The target was a bacterial NifU-like domain protein.

Target sequence: MYSKQVMEHFTRPRNVGYIDNPSVAIQYGDPTCGDCLLVFLLIEEDVIRDMKYKVLGCAAAIATASITSEMAIGRTLEQAMELTEKEVAVALGGLPPQKMHCSNLAVGALKAALRVYLAGDNPPDAVVSARGRASNHPPESDC

Starting minibinder sequence: QYKYKFNLDREERYSLMKSYVDDLKDYYSDEEIAKIIYEIIFNQININIDPEEFEAIMREILSQ

Modelled complex:
Amino acid sequence: MYSKQVMEHFTRPRNVGYIDNPSVAIQYGDPTCGDCLLVFLLIEEDVIRDMKYKVLGCAAAIATASITSEMAIGRTLEQAMELTEKEVAVALGGLPPQKMHCSNLAVGALKAALRVYLAGDNPPDAVVSARGRASNHPPESDC
Amino acid sequence: QYKYKFNLDREERYSLMKSYVDDLKDYYSDEEIAKIIYEIIFNQININIDPEEFEAIMREILSQ
Repeated sequence: MYSKQVMEHFTRPRNVGYIDNPSVAIQYGDPTCGDCLLVFLLIEEDVIRDMKYKVLGCAAAIATASITSEMAIGRTLEQAMELTEKEVAVALGGLPPQKMHCSNLAVGALKAALRVYLAGDNPPDAVVSARGRASNHPPESDC
Repeated sequence: QYKYKFNLDREERYSLMKSYVDDLKDYYSDEEIAKIIYEIIFNQININIDPEEFEAIMREILSQ
């Protein structure tokens, strides 16, 4: 059973879209293997000024991407790297136990985007695949 | 420039839409569900589906 916050962010997600000429753009996950998230960040003076995304995933994945984007905008890169899955789940009023794994997509994608940006490997007009097993776990067979 | 479309086969499109219906059915009427999912599919997620296939899949799901 989803909370009111999950249902709100699932049915009316914030910040959906993409950014023209972003500071970094990544694809996190593999659409042939499960949930996938495209993340676009606009970064100025080490602050996330804007975050846009496109989600292929369940309601929990959509809701966590939405609330994560709201929590990330306005943070410094250091503060954004400290954002946790638990904070996101708390902001959503909790998640069903079976959906906790699906909710990790947005926080993982955000941190992967930040790592790509900081490494300087973000070519213009290209989306970088961010997988170095950003999960860094043996692949789950069902993604 | 970042005009990404998620390319799913028909079974994947059906399964995605069915999961959304299942998540919404205890909260909304069938008409409201169709409107919400239409918004998600066409204005929020960019997948390879046209309105005719959307209607056919929704009709199939909601008839159950």

All structures and binding effects described here were model predictions, and experiments might show otherwise.

## Q1H/Q44M

In the starting binder, Gln1 made no lasting contact, while Gln44 in helix 2 lay against target Pro13 and formed a backbone hydrogen bond to target Lys54. With Q1H/Q44M, predicted association seemed to hold, and the starting design remained the parent. His1 grazed target Asp20, and Met44 preserved the glutamine's contacts, suggesting that the amide was dispensable.

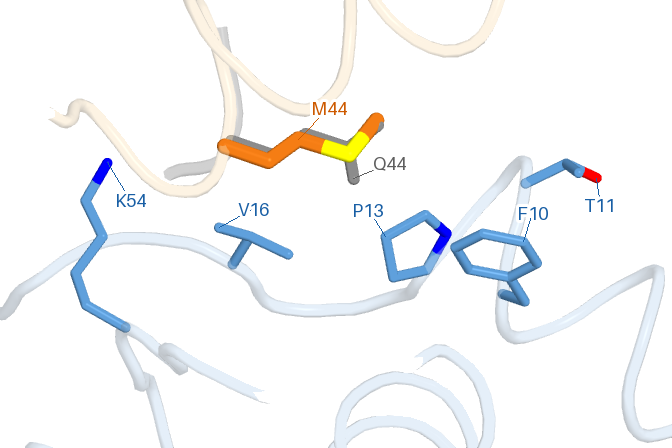
Q44M near target Pro13 and Lys54, with the old side chain gray, the new one orange and target residues blue. Dashes in these pictures mark polar contacts in a single prediction; a bond that most other predictions lack is treated as absent in the text.

## Y20A/Q44L

Binder Tyr20 in helix 1, substituted alongside Gln44, had nestled against target Phe10, Cys58 and Ile62 and hydrogen-bonded to the Gly57 backbone. The modelled interaction suffered severely. Leu44 kept the earlier contacts and added target Val16, but Ala20 scarcely reached target Phe10, making the missing tyrosine the likelier cause.

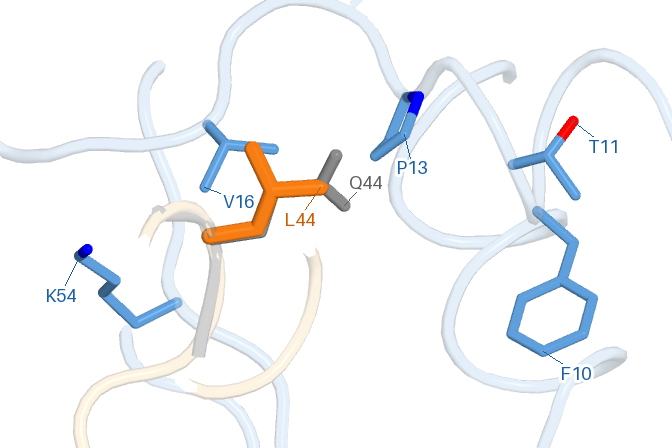
Q44L beside target Pro13, Val16 and Lys54.

## Y4D/L8Y

In the binder's N-terminal loop, Tyr4 rested on target Leu38, Phe40 and Val127, and Leu8 on target Leu56. Given Y4D/L8Y, predicted binding dropped. Tyr8 still met target Leu56, whereas Asp4 made no stable contact, probably because a carboxylate suited the hydrophobic patch poorly.

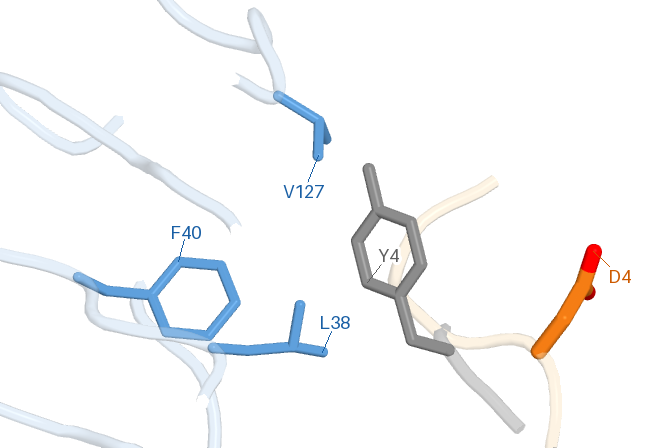
Y4D with target Leu38, Phe40 and Val127.

## D23M/Y27W

Binder Asp23 in helix 1 touched target Tyr2 and Ala59, and binder Tyr27 in the following loop touched target Met1 and Met7. Against the parent, D23M/Y27W lost on predicted affinity. Met23 added target Met7 and Phe10, while Trp27 exchanged target Met1 for Lys4. These contacts did not explain the loss.

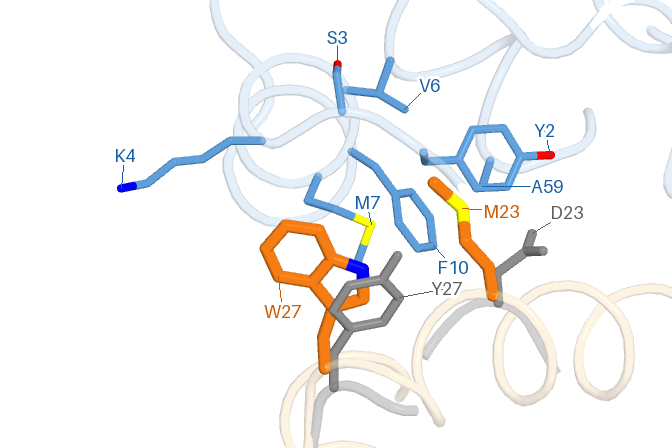
D23M/Y27W among target Tyr2, Lys4, Met7, Phe10 and Ala59.

## L8A/L24G

This mutant truncated binder Leu8, which met target Leu56, and Leu24 in helix 1, which met target Phe10. The prediction was a regression from the parent. Ala8 lost its contact and Gly24 only brushed target Met7. Reduced hydrophobic packing was a plausible cause, and glycine may also have loosened the helix.

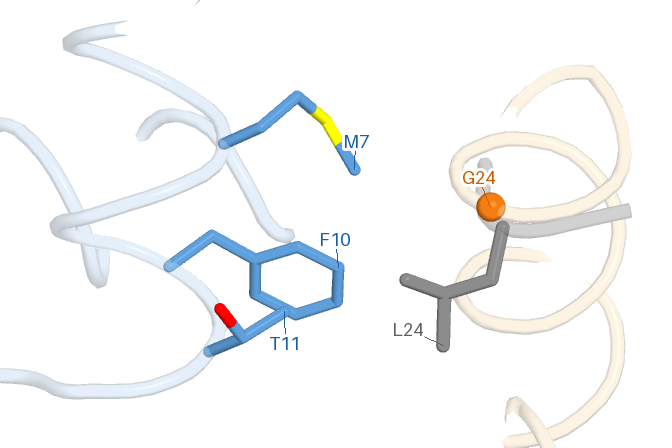
L24G near target Met7, Phe10 and Thr11.

## D23H/I45V

Binder Asp23 adjoined target Tyr2 and Ala59, while Ile45 in helix 2 skimmed target Val55 and Ile62. With D23H/I45V, computed association seemed to deteriorate. His23 kept the same partners, Val45 met target Leu56, and the backbone hydrogen bond to target Lys54 passed from binder Gln44 to Asn43. No clear cause emerged from this rearrangement.

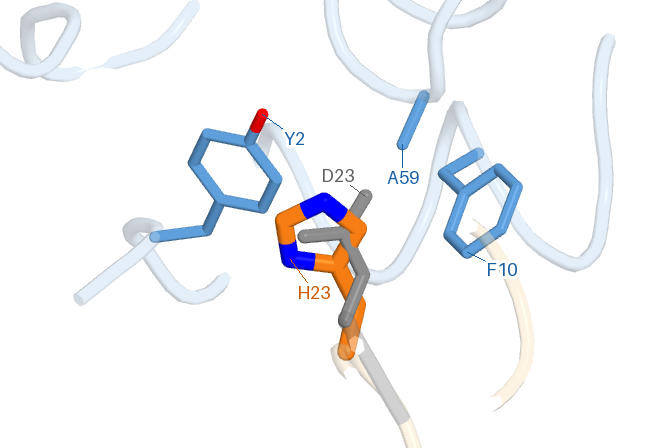
D23H beside target Tyr2, Phe10 and Ala59.

## Y20S/D23M

These substitutions removed the binder's Tyr20 ring from target Phe10, Cys58 and Ile62, and replaced Asp23 beside target Tyr2. The predicted interaction suffered greatly, and the binder could not be placed reliably. Since D23M had appeared in a milder loss, removal of the tyrosine was again the main suspect.

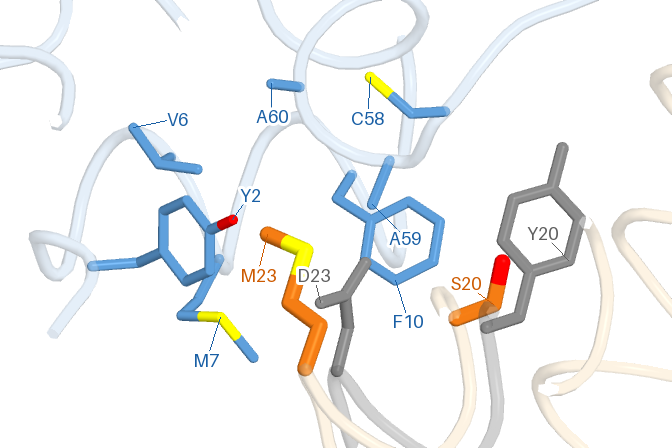
Y20S/D23M with target Tyr2, Phe10, Cys58 and Ala59.

## Y2F/I45S

Binder Tyr2, in the N-terminal loop, had no persistent partner, and Ile45 lay only loosely against target Val55 and Ile62. Given Y2F/I45S, predicted binding rose, and this mutant became the parent. Phe2 settled onto target Tyr18, Phe40 and Val127, while Ser45 hydrogen-bonded to the target's Val55 backbone. Either the aromatic packing or the small hydroxyl's pairing with the backbone could have been responsible.

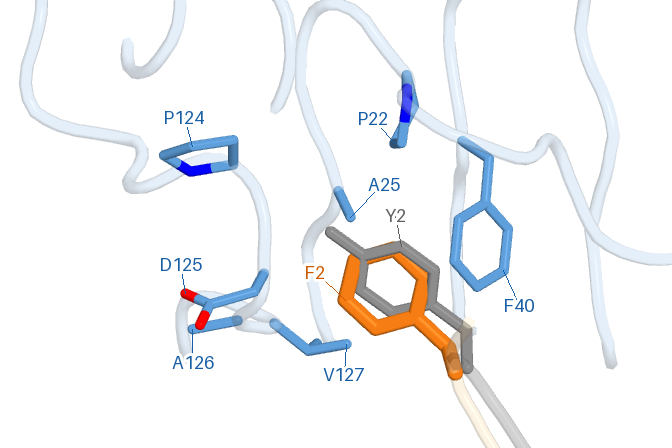
Y2F near target Ala25, Phe40 and Val127.

## L24Y/I47V

Binder Leu24 leaned on target Phe10, and Ile47, in the loop after helix 2, grazed target Leu56. Against the new parent, L24Y/I47V lost heavily on predicted affinity. No dependable bound arrangement was obtained, so crowding by the larger tyrosine remained a conjecture.

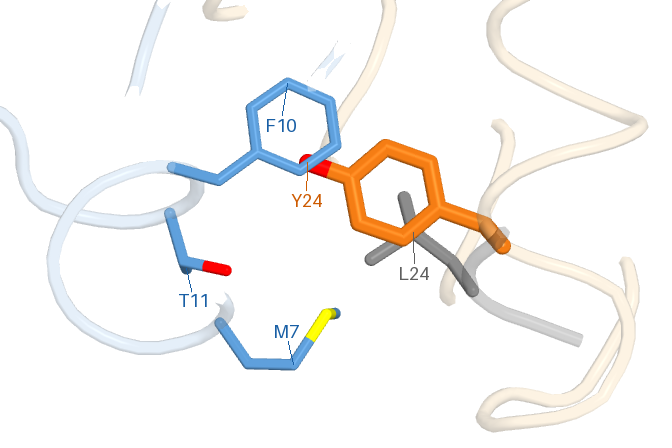
L24Y beside target Met7, Phe10 and Thr11.

## F6I/L16Y

The binder's loop residue Phe6 spanned target Pro31, Cys36, Leu38, Lys54, Val55 and Leu56, while Leu16 in helix 1 brushed target Leu56 and Gly57. Predicted binding was essentially unchanged, and the parent was retained. Ile6 kept only target Pro31 and Leu56, but Tyr16 covered target Leu56 and Gly57 and hydrogen-bonded to Asp35. Gains and losses may have cancelled.

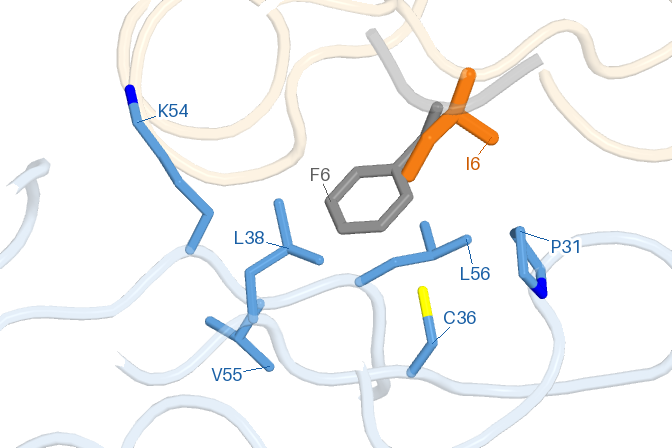
F6I among target Pro31, Cys36, Leu38 and Leu56.

## Y28Q/S45L

Binder Tyr28, in the loop after helix 1, rested on target Thr11, and Ser45 bonded to the target's Val55 backbone. With Y28Q/S45L, modelled association seemed to weaken. Gln28 found no steady partner, and Leu45, lacking a hydroxyl, merely skimmed target Val55 and Leu56. Either loss could have mattered.

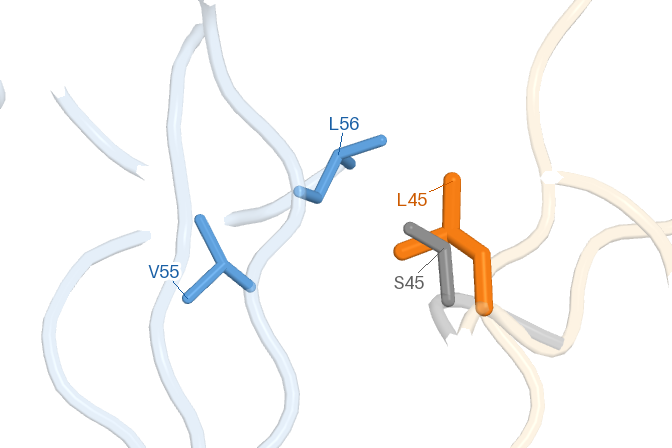
S45L next to target Val55 and Leu56.

## D23T/I40M

In the parent, Asp23 touched target Tyr2, and Ile40 in helix 2 touched target Phe10. The computed interaction of the D23T/I40M mutant suffered. Thr23 added target Met7 and Phe10, and Met40 added target Thr11, so lost contacts could not account for the result.

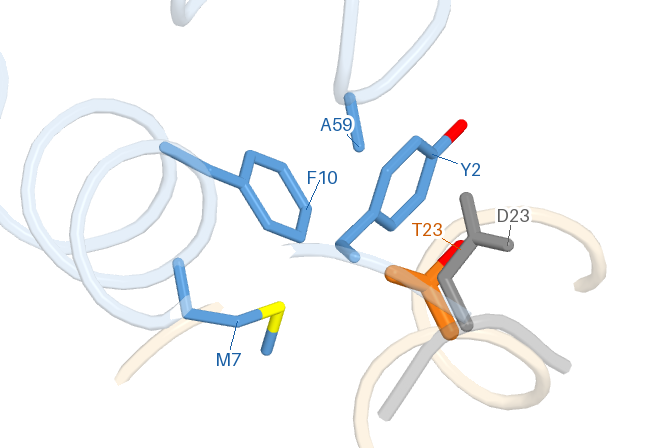
D23T with target Tyr2, Met7 and Phe10.

## L24I/Q44E

Binder Leu24 met target Phe10, while Gln44 met target Pro13 and Val16 and made a backbone hydrogen bond to Lys54. Given L24I/Q44E, predicted binding dropped sharply. Ile24 touched target Met7 and Phe10, and Glu44 kept its packing but lost the bond. A charge beside nonpolar residues, or β-branching within helix 1, may have been costly.

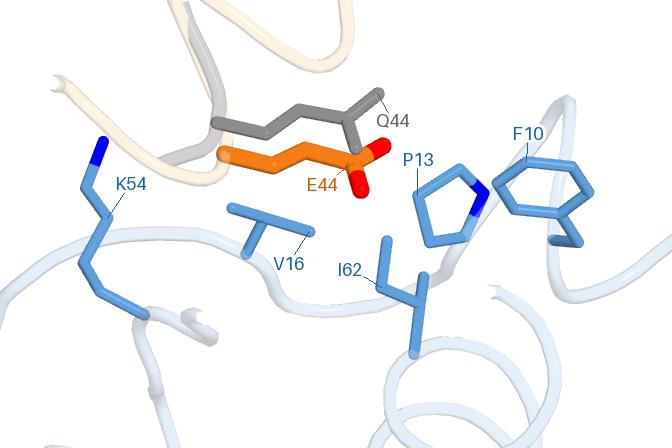
Q44E near target Pro13, Val16 and Lys54.

## F2L/L16F

Binder Phe2 lay on target Tyr18, Phe40 and Val127, whereas Leu16 hardly reached target Leu56 and Gly57. Against the parent, F2L/L16F lost on expected affinity. Phe16 engaged those neighbours more fully, but Leu2 only grazed target Tyr18, suggesting that the ring at position 2 had been useful.

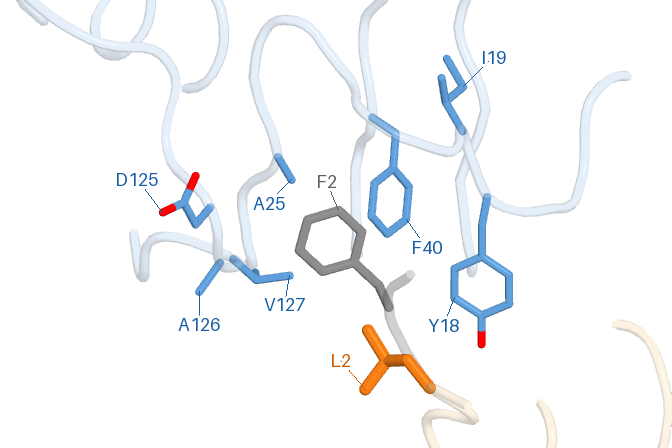
F2L among target Tyr18, Phe40 and Val127.

## L8V/L24E

Binder Leu8 and Leu24 contacted target Leu56 and Phe10, respectively. L8V/L24E was predicted to be a large regression from the parent. Val8 and Glu24 kept those partners, so the likely penalty was chemical: a carboxylate pressed against a phenyl ring sheds water with little compensation.

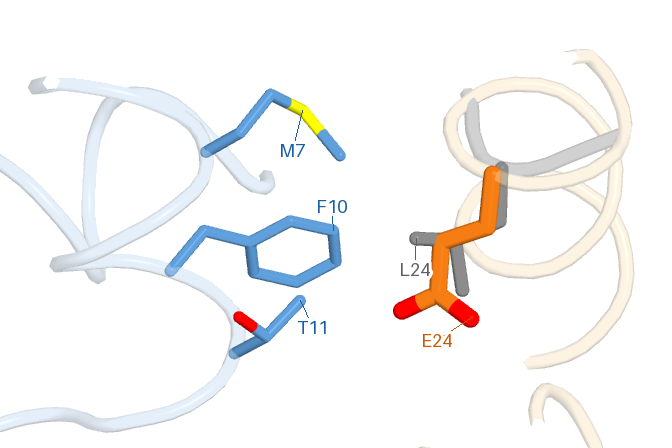
L24E beside target Met7, Phe10 and Thr11.

## D23W/N43E

Binder Asp23 bordered target Tyr2, and Asn43 in helix 2 made a backbone hydrogen bond to target Lys54. With D23W/N43E, predicted association seemed to deteriorate markedly. Trp23 spread across target Tyr2, Val6, Met7, Phe10, Ala59 and Ala60, while Glu43 disengaged. The lost bond or the tryptophan's bulk may have outweighed the added packing.

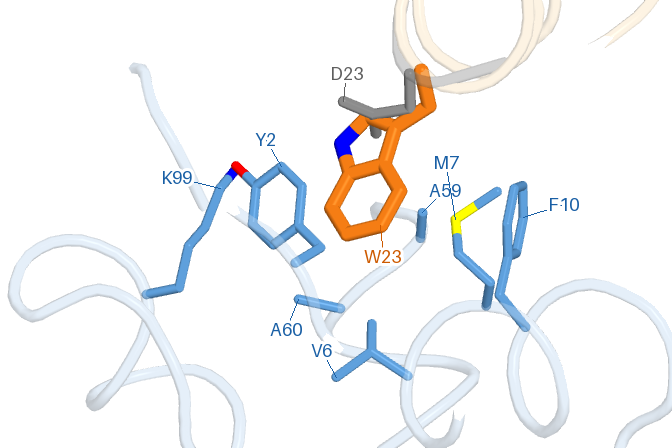
D23W with target Tyr2, Val6, Met7, Phe10 and Ala59.

## D23E/L24F

This mutant enlarged binder Asp23 and Leu24, which touched target Tyr2 and Phe10, respectively. The modelled interaction suffered badly. Yet Glu23 gained a hydrogen bond to target Tyr2 and a salt bridge to Lys99, and Phe24 reached target Tyr2, Met7, Phe10 and Ala59. The contacts left the decline unexplained.

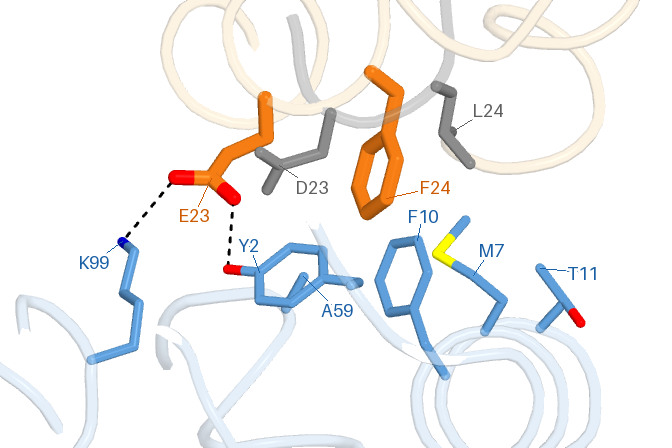
D23E/L24F among target Tyr2, Met7, Phe10 and Lys99.

## S19E/Q44V

Binder Ser19 in helix 1 had no stable contact, while Gln44 engaged target Pro13, Val16 and Lys54. Given S19E/Q44V, predicted binding rose, and both substitutions were kept. Glu19 formed a salt bridge with target Lys99. Val44 sat against target Pro13, Val16 and Ile62, its backbone now hydrogen-bonded to that of target Val55. Charge pairing and compact nonpolar packing may both have contributed.

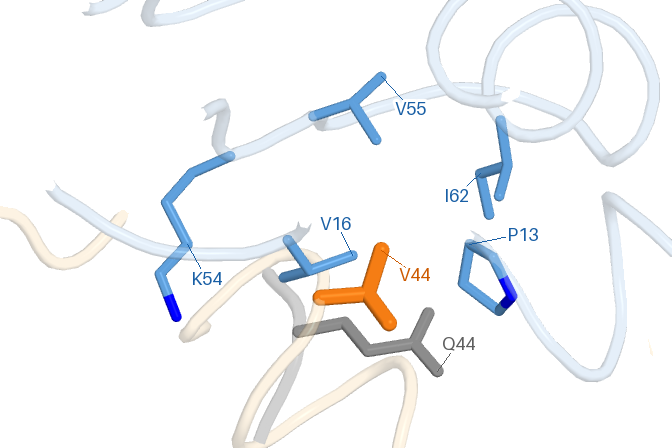
Q44V beside target Pro13, Val16, Val55 and Ile62.

## The resulting design

The best design carried Y2F/S19E/Q44V/I45S and was predicted to bind far better than the starting one, with a confidently modelled interface.

Final sequence: QFKYKFNLDREERYSLMKEYVDDLKDYYSDEEIAKIIYEIIFNVSNINIDPEEFEAIMREILSQ

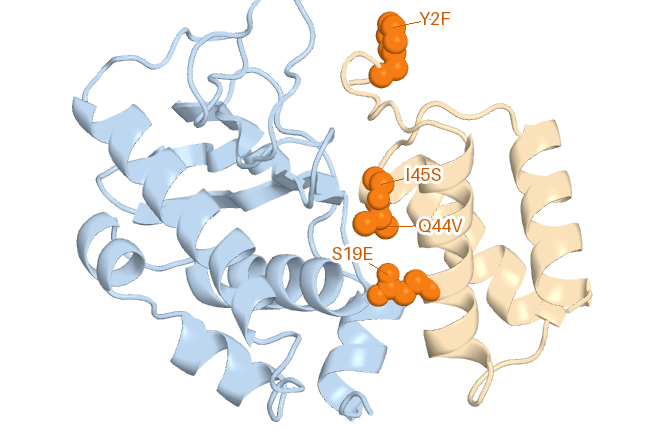
The final complex, with the target pale blue, the binder pale orange and side chains differing from the start as orange spheres.

The predictions favored a hydrophobic core around target Phe10 and Ile62, built from binder Tyr20, Leu24 and Ile40, with the tyrosine also bonding to the target's Gly57 backbone. Around it, binder Tyr4, Phe6, Leu8 and Ile47 covered the patch containing target Leu38 and Leu56, and binder Tyr27, Tyr28 and Ile36 covered target Met7 and Thr11. Helix 2 fared best with Asn43 beside target Lys54, a compact nonpolar residue at 44 and a small hydrogen-bond donor at 45. An acid at binder position 19, facing target Lys99, was also favored, as was phenylalanine at 2, although its packing was no longer evident in the final model.

Because substitutions came in pairs, these individual preferences remained inferences. The predictions argued against shrinking binder Tyr20 and against placing acids at binder positions 4, 24, 43 or 44. Every mutant that altered binder Asp23 or Leu24 was predicted to bind less well, even when it touched more of the target.